Scientist: The target is a putative toxin-antitoxin system antitoxin component from Aquiflexum, TIGR02293 family, possibly a single domain: MKNYQDILDILGKDQFTFKVEEPLDFYVVADKGLAASVLQNFKASFSLGLSQIATILSSSEPTLYRRIKENKSLPKQEAIKLLEATDLFIYGEEVFGNREDFFKWTELPNTALGGLKPMEVIGYPEGISKVRDLLTRIEYNIYS

The starting design is a 73-residue minibinder: SEEKEKELEELRKELREARRRFAIAFALLEGVFLDPDGPTEETQKEEKELIEEMRELAEEIEELEEQIEEVEQ

Predicted complex (target, then binder):
């Protein structure tokens, strides 16, 4: 729905081996296969380092480098997390209206996360949901 | 009345943007304040810049609210 076209534009439509339909089903995409080369598009689109991506995917730089080099489908868990993170970052940039401020915020400790940084939490179970809740609260305060 | 409504729409758009920037500055300031490395020259400079931005935005918000009230009368 809201972010489907943006997700396709960011990750590259040609990296999807099938026609992506609305609503975008992350589990279907992961099951059918998402090429590891999308990691390069994700990295470039959000100006991230490979170490940050490793944190997001609960992986390591050597592993991600190997996945990109081999350009096979990402493991299902990593593919789902990458899609969820892309959706989250699109939302965060929209809430902040500014990419630089959004990503700066993700690198600052947050009381609601027990002093952890949003970027660190994204790799944890339920982490994306927790960060989305924080973004929703910020957005609500804009309209209050 | 048509011109008045268009002016109000523009002012309300500006007000929403100013409030957004204020909320964002506040969110960033909260994180800078919690930095476990403690105060540094860089974080103190960033804190000052955020506080000044919030002060300027608070003035802008107040002015926009007054302008909206004046047009709505």
């Amino acid at each position: 729905m809201k972010n489907y076209q943006d997700i396709l534009d960011i990750l590259g439509k040609d990296q999807f081996t099938f026609k992506v339909e609305e609503p975008l089903d992350f589990y279907v995409v992961a099951d059918k296969g998402l090429a590891a080369s999308v990691l390069q598009n994700f990295k470039a689109s959000f100006s991230l380092g490979l170490s940050q991506i490793a944190t997001i995917l609960s992986s390591s730089e050597p592993t991600l480098y190997r996945r990109i080099k081999e350009n096979k489908s990402l493991p299902k868990q990593e593919a789902i997390k990458l899609l969820e993170a892309t959706d989250l970052f699109i939302y965060g940039e929209e809430v902040f209206g500014n990419r630089e401020d959004f990503f700066k915020w993700t690198e600052l400790p947050n009381t609601a996360l027990g002093g952890l940084k949003p970027m660190e939490v994204i790799g944890y179970p339920e982490g994306i949901s927790k960060v989305r809740d924080l973004l929703t609260r910020i957005e609500y305060n804009i309209y209050s | 009345s048509e011109e008045k409504e268009k002016e109000l729409e523009e002012l309300r758009k500006e007000l929403r943007e100013a409030r957004r920037r204020f909320a964002i500055a506040f969110a960033l300031l909260e994180g800078v304040f919690l930095d476990p490395d403690g105060p540094t020259e860089e974080t103190q400079k960033e804190e000052k810049e955020l506080i000044e931005e919030m002060r300027e935005l608070a003035e802008e918000i107040e002015e926009l609210e007054e302008q909206i009230e004046e047009v709505e009368q």

How does it sit?

Colleague: Its first helix supplies most contacts, running from target Ile142 and Tyr143 past Phe96 and Trp105 to the loop spanning Leu108 to Thr111. From the second helix, binder Glu46 forms a salt bridge with target Lys104. All structures and effects here are computed, and none is confirmed by experiment. The best design so far serves as our reference.

Scientist: Binder Arg19 grazes target Ile142, while Arg20 rests against it and hydrogen-bonds to the Val95 backbone. Do Arg19Glu and Arg20Val together predict a stronger or weaker binder?

Colleague: Weaker, with no reliable placement on the target. Valine cannot make that hydrogen bond, though the charge reversal at 19 may also matter.

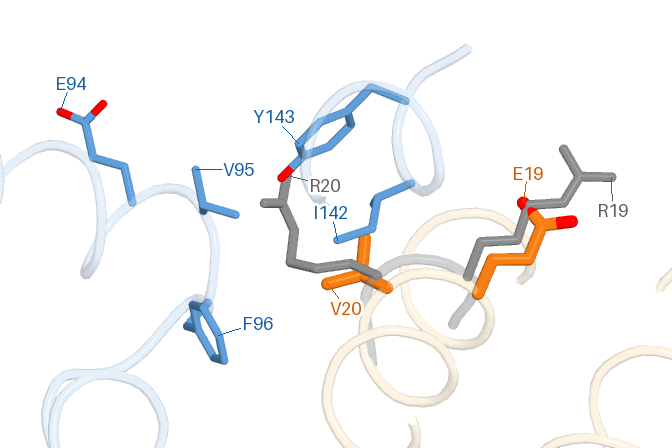
Arg19Glu and Arg20Val near target Val95 and Ile142, with old side chains gray, new ones orange and target residues blue. Only one of the repeated predictions is pictured each time, with dashes for its possible hydrogen bonds; the discussion ignores those that don't recur across predictions.

Scientist: Is Arg20Met alone, at that same Val95 and Ile142 contact, a predicted improvement?

Colleague: No, a step backward, and the placement is again uncertain. Methionine is long but cannot donate a hydrogen bond, suggesting that arginine's polar tip matters.

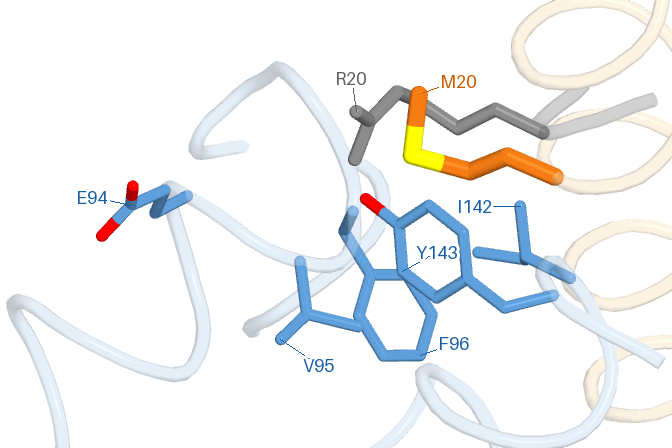
Arg20Met near target Val95, Phe96 and Ile142.

Scientist: Binder Arg16 leans on target Tyr143. True or false: Arg16Gln with Arg20Asn changes predicted binding very little.

Colleague: False; it deteriorates, and no dependable complex emerges. Asparagine may be too short to reach the Val95 backbone, but the two mutations' effects cannot be separated.

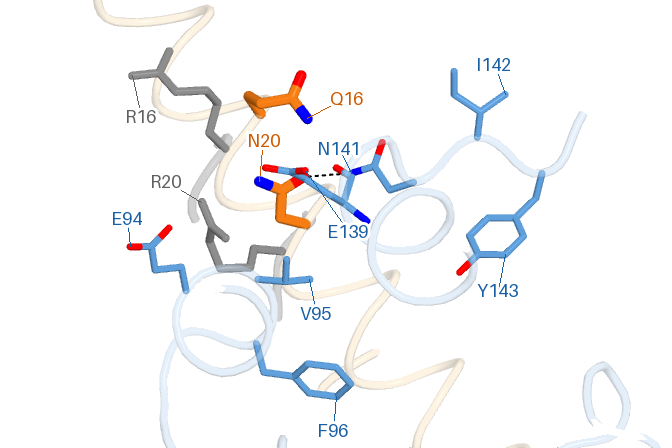
Arg16Gln and Arg20Asn near target Val95, Ile142 and Tyr143.

Scientist: Binder Val32 touches target Leu108. Is Val32Leu expected to bind more strongly or weakly?

Colleague: More strongly, so it becomes the reference. Leucine meets the same Leu108, and its extra reach may improve the hydrophobic fit.

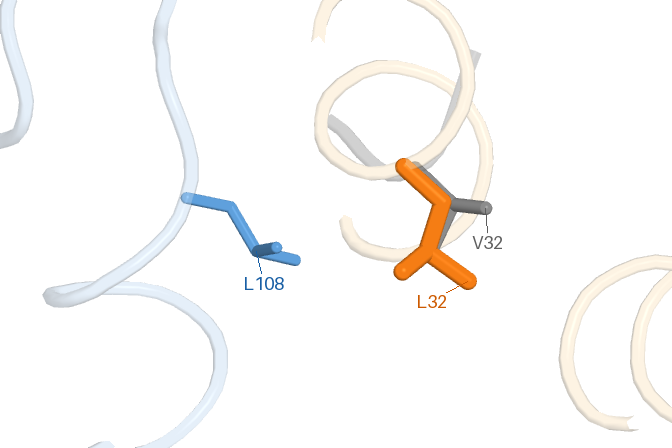
Val32Leu beside target Leu108.

Scientist: In this reference, binder Arg19 hydrogen-bonds to the backbone of target Ser144. Does Arg19Gln improve predicted binding?

Colleague: No, it sets it back. Glutamine loses that bond and only brushes Ile142. Arginine's length and charge probably suit this end of the target chain.

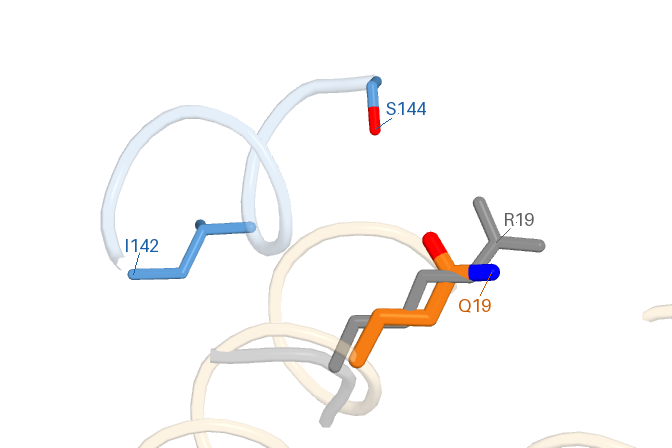
Arg19Gln near target Ile142 and Ser144.

Scientist: Binder Ile24 lies against target Phe96, and Pro36 skims Pro109. True or false: Ile24Thr with Pro36Asp makes little predicted difference.

Colleague: False; predicted binding improves greatly, and both mutations join the reference. Thr24 still meets Phe96, while Asp36 has no lasting target contact. Binder Arg20 gains a hydrogen bond to the target's Glu94 backbone, and binder Ala27 settles against Ile138. The smaller threonine may let the helix sit closer, but neither mutation can take sole credit.

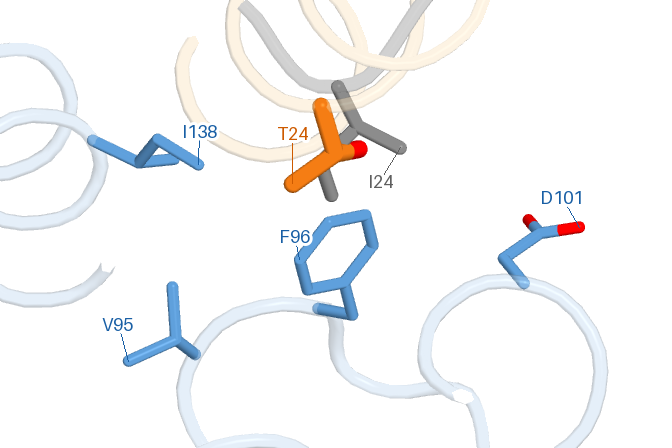
Ile24Thr near target Val95, Phe96 and Ile138.

Scientist: Binder Arg20 now hydrogen-bonds to target Tyr143 and the Glu94 and Val95 backbones, and contacts Phe96 and Ile142. Is Arg20Glu stronger or weaker in the predictions?

Colleague: Much weaker, without a trustworthy binding position. Backbone carbonyl oxygens pair with donors, so a negative carboxylate is probably a poor partner.

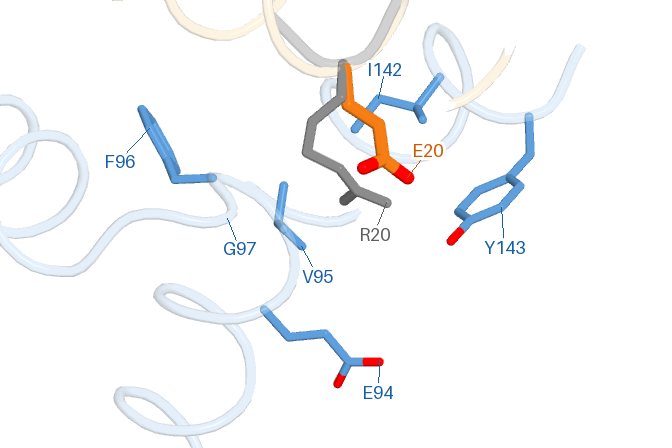
Arg20Glu, laid onto the earlier design's pose, near target Glu94, Val95 and Tyr143.

Scientist: Binder Asp35, in the loop, contacts target Pro109. Is Asp35Glu a predicted improvement?

Colleague: No, it is on par, so Asp35 stays. Glutamate reaches Leu108 as well, but these nonpolar neighbors presumably offer an acid little.

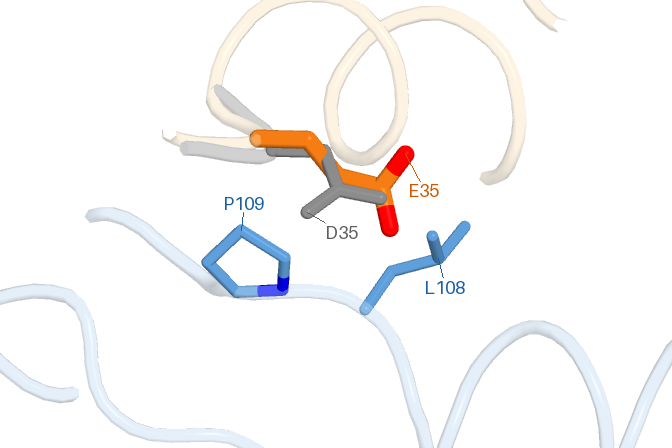
Asp35Glu beside target Leu108 and Pro109.

Scientist: Binder Ala23 lightly touches target Ile138, Asn141 and Ile142, and Thr24 meets Phe96. True or false: Ala23Trp with Thr24Met leaves predicted binding much the same.

Colleague: False; it deteriorates sharply, and the binder finds no convincing position. Enlarging both neighbors may crowd the interface, though either could be responsible.

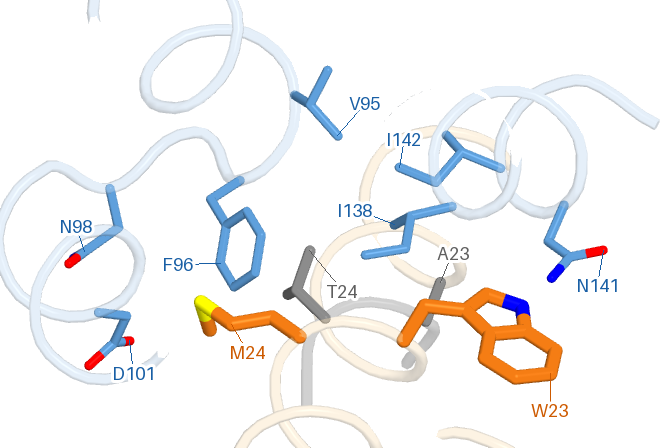
Ala23Trp and Thr24Met near target Phe96, Ile138 and Asn141.

Scientist: Binder Leu28 nestles against target Asp101, Lys104 and Trp105. With Leu28Phe, plus Arg20Tyr at the Glu94 and Val95 contact, is predicted binding stronger or weaker?

Colleague: Far weaker, with the docking unresolved. Losing Arg20 could suffice, so this says little about phenylalanine at 28.

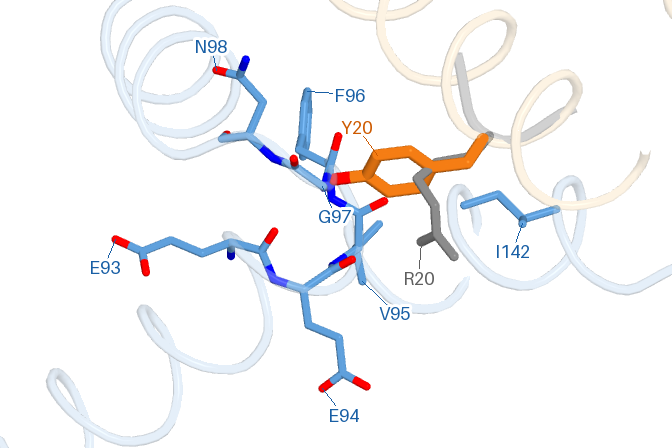
Arg20Tyr, laid onto the earlier design's pose, near target Glu94, Val95 and Phe96.

Scientist: Is Ala23Tyr, at the binder's light contact with target Ile138, Asn141 and Ile142, a predicted improvement?

Colleague: Yes, and it becomes the reference. Tyr23 lies against Asn141, although binder Ala27 loses its firm contact with Ile138. The ring probably covers surface that alanine leaves open, so bulk at 23 alone need not explain the tryptophan design's result.

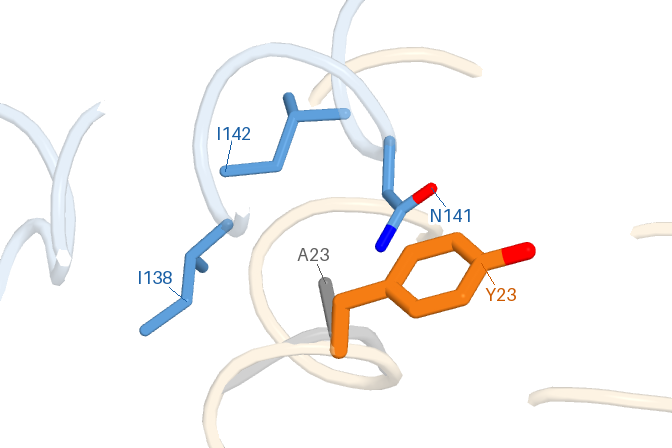
Ala23Tyr near target Ile138, Asn141 and Ile142.

Scientist: Binder Gly31 just grazes target Leu108 and Pro109. True or false: Gly31Leu has little effect on predicted binding.

Colleague: False; it falls steeply. Leucine reaches target Trp105, Leu108 and Asn110, and binder Tyr23 and Ala27 gain contacts with Ile142 and Ile138, respectively. But binder Leu34 loses Pro109 and Asn110. The added bulk seems to pry it off the target loop.

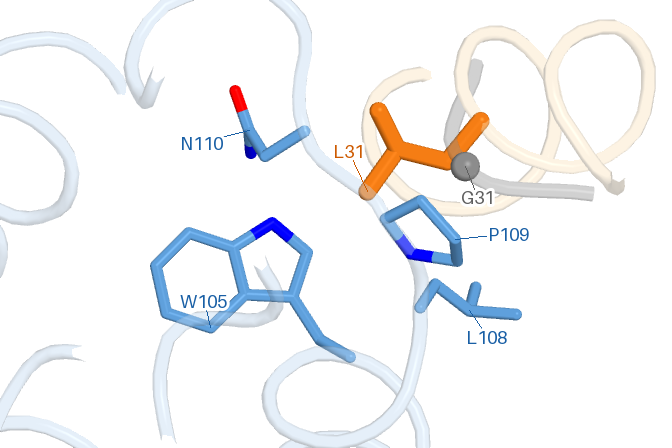
Gly31Leu near target Trp105, Leu108, Pro109 and Asn110.

Scientist: Binder Asp35 now only skims target Pro109. Is Asp35Asn predicted to be stronger or weaker?

Colleague: Neither; it is comparable, and the reference stands. Asparagine brushes Leu108 and Pro109, and the charge here seems dispensable.

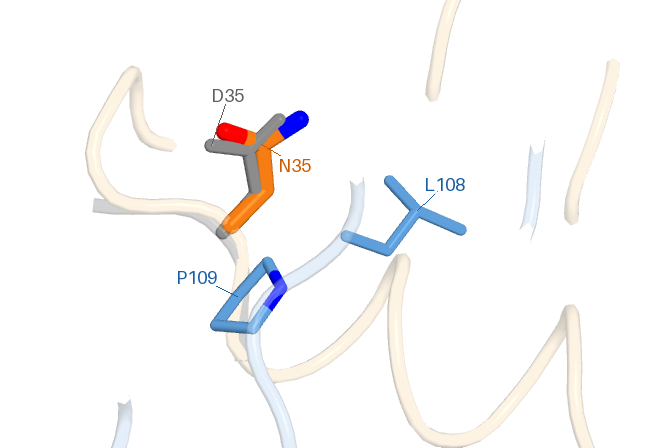
Asp35Asn beside target Leu108 and Pro109.

Scientist: Binder Leu32 rests on target Leu108. Does reverting it with Leu32Val improve predicted binding?

Colleague: No, it is about level, and Leu32 stays. Valine keeps that contact, and binder Tyr23 picks up target Ile142. Leucine's earlier advantage apparently depends on the rest of the design.

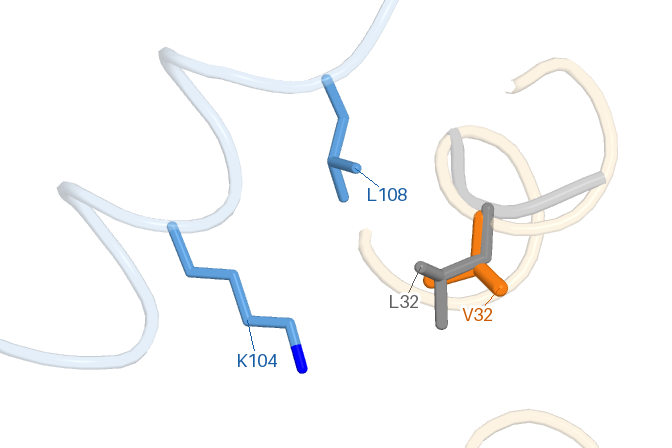
Leu32Val near target Lys104 and Leu108.

Scientist: Binder Arg16 contacts target Tyr143, and Glu46 pairs with target Lys104. True or false: Arg16His with Glu46Arg hardly changes predicted binding.

Colleague: True, so neither is kept. His16 meets Ile142 and Tyr143, binder Tyr23 adds Ile142, and Arg46 forms a salt bridge with target Asp101 instead. With both charges nearby on the target, one bridge may replace the other.

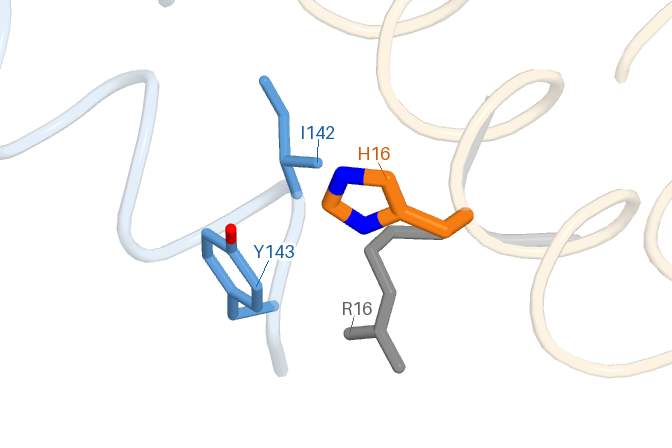
Arg16His beside target Ile142 and Tyr143.

Scientist: Binder Arg19 contacts target Ile142 and bonds to the Ser144 backbone, while Ala27 sits loosely by Trp105 and Ile138. Do Arg19Lys and Ala27Ile predict stronger or weaker binding?

Colleague: Much weaker. Lys19 holds no lasting contact, Ile27 only brushes target Phe96 and Trp105, and binder Arg20 stops resting against Val95 and Phe96. Binder Tyr23 gains Ile138, Ile142 and a hydrogen bond to Asn141, evidently without compensating. The lost arginine, crowding at 27, or both could be responsible.

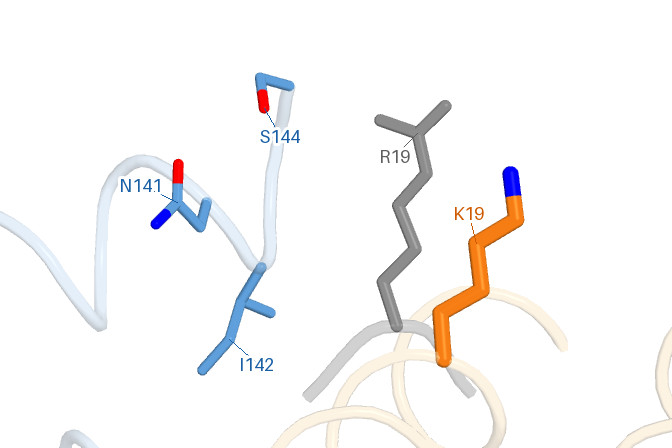
Arg19Lys near target Asn141, Ile142 and Ser144.

Scientist: Which design is best overall?

Colleague: The one carrying Ala23Tyr, Ile24Thr, Val32Leu and Pro36Asp. It has a confidently modelled interface and is predicted to bind far better than the start: SEEKEKELEELRKELREARRRFYTAFALLEGLFLDDDGPTEETQKEEKELIEEMRELAEEIEELEEQIEEVEQ

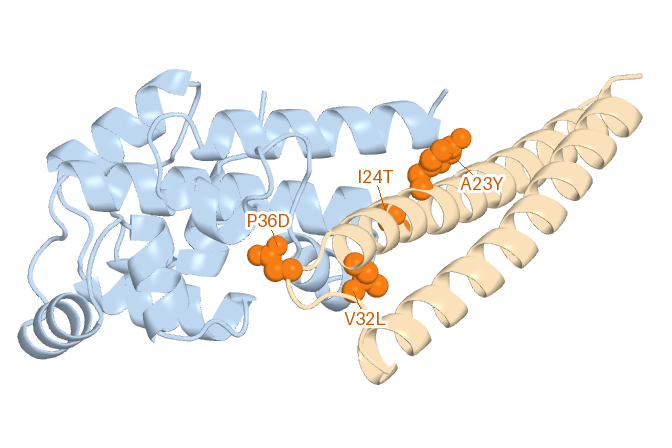
The final complex, with the target pale blue, the binder pale orange and side chains that differ from the start as orange spheres.

Scientist: What does this target want from a binder?

Colleague: The predictions favor arginine at binder position 20, donating hydrogen bonds to the target's Glu94 and Val95 backbones while lying against Phe96 and Ile142. Every design replacing it loses a reliable placement. They also favor Arg19 reaching target Ser144, Tyr23 against Asn141, and Thr24 on Phe96, though threonine's benefit appears only alongside Asp36.

Further along, binder Leu28 covers target Trp105 and its neighbors, leucine or valine at 32 meets Leu108, and Leu34 holds the loop from Pro109 to Thr111. Binder positions 16, 35 and 46 appear more tolerant.

The predictions argue against replacing Arg19 or Arg20, adding bulk at Gly31 and, less certainly, putting larger side chains at 24 or 27. A new contact seems to help only if the main existing ones survive.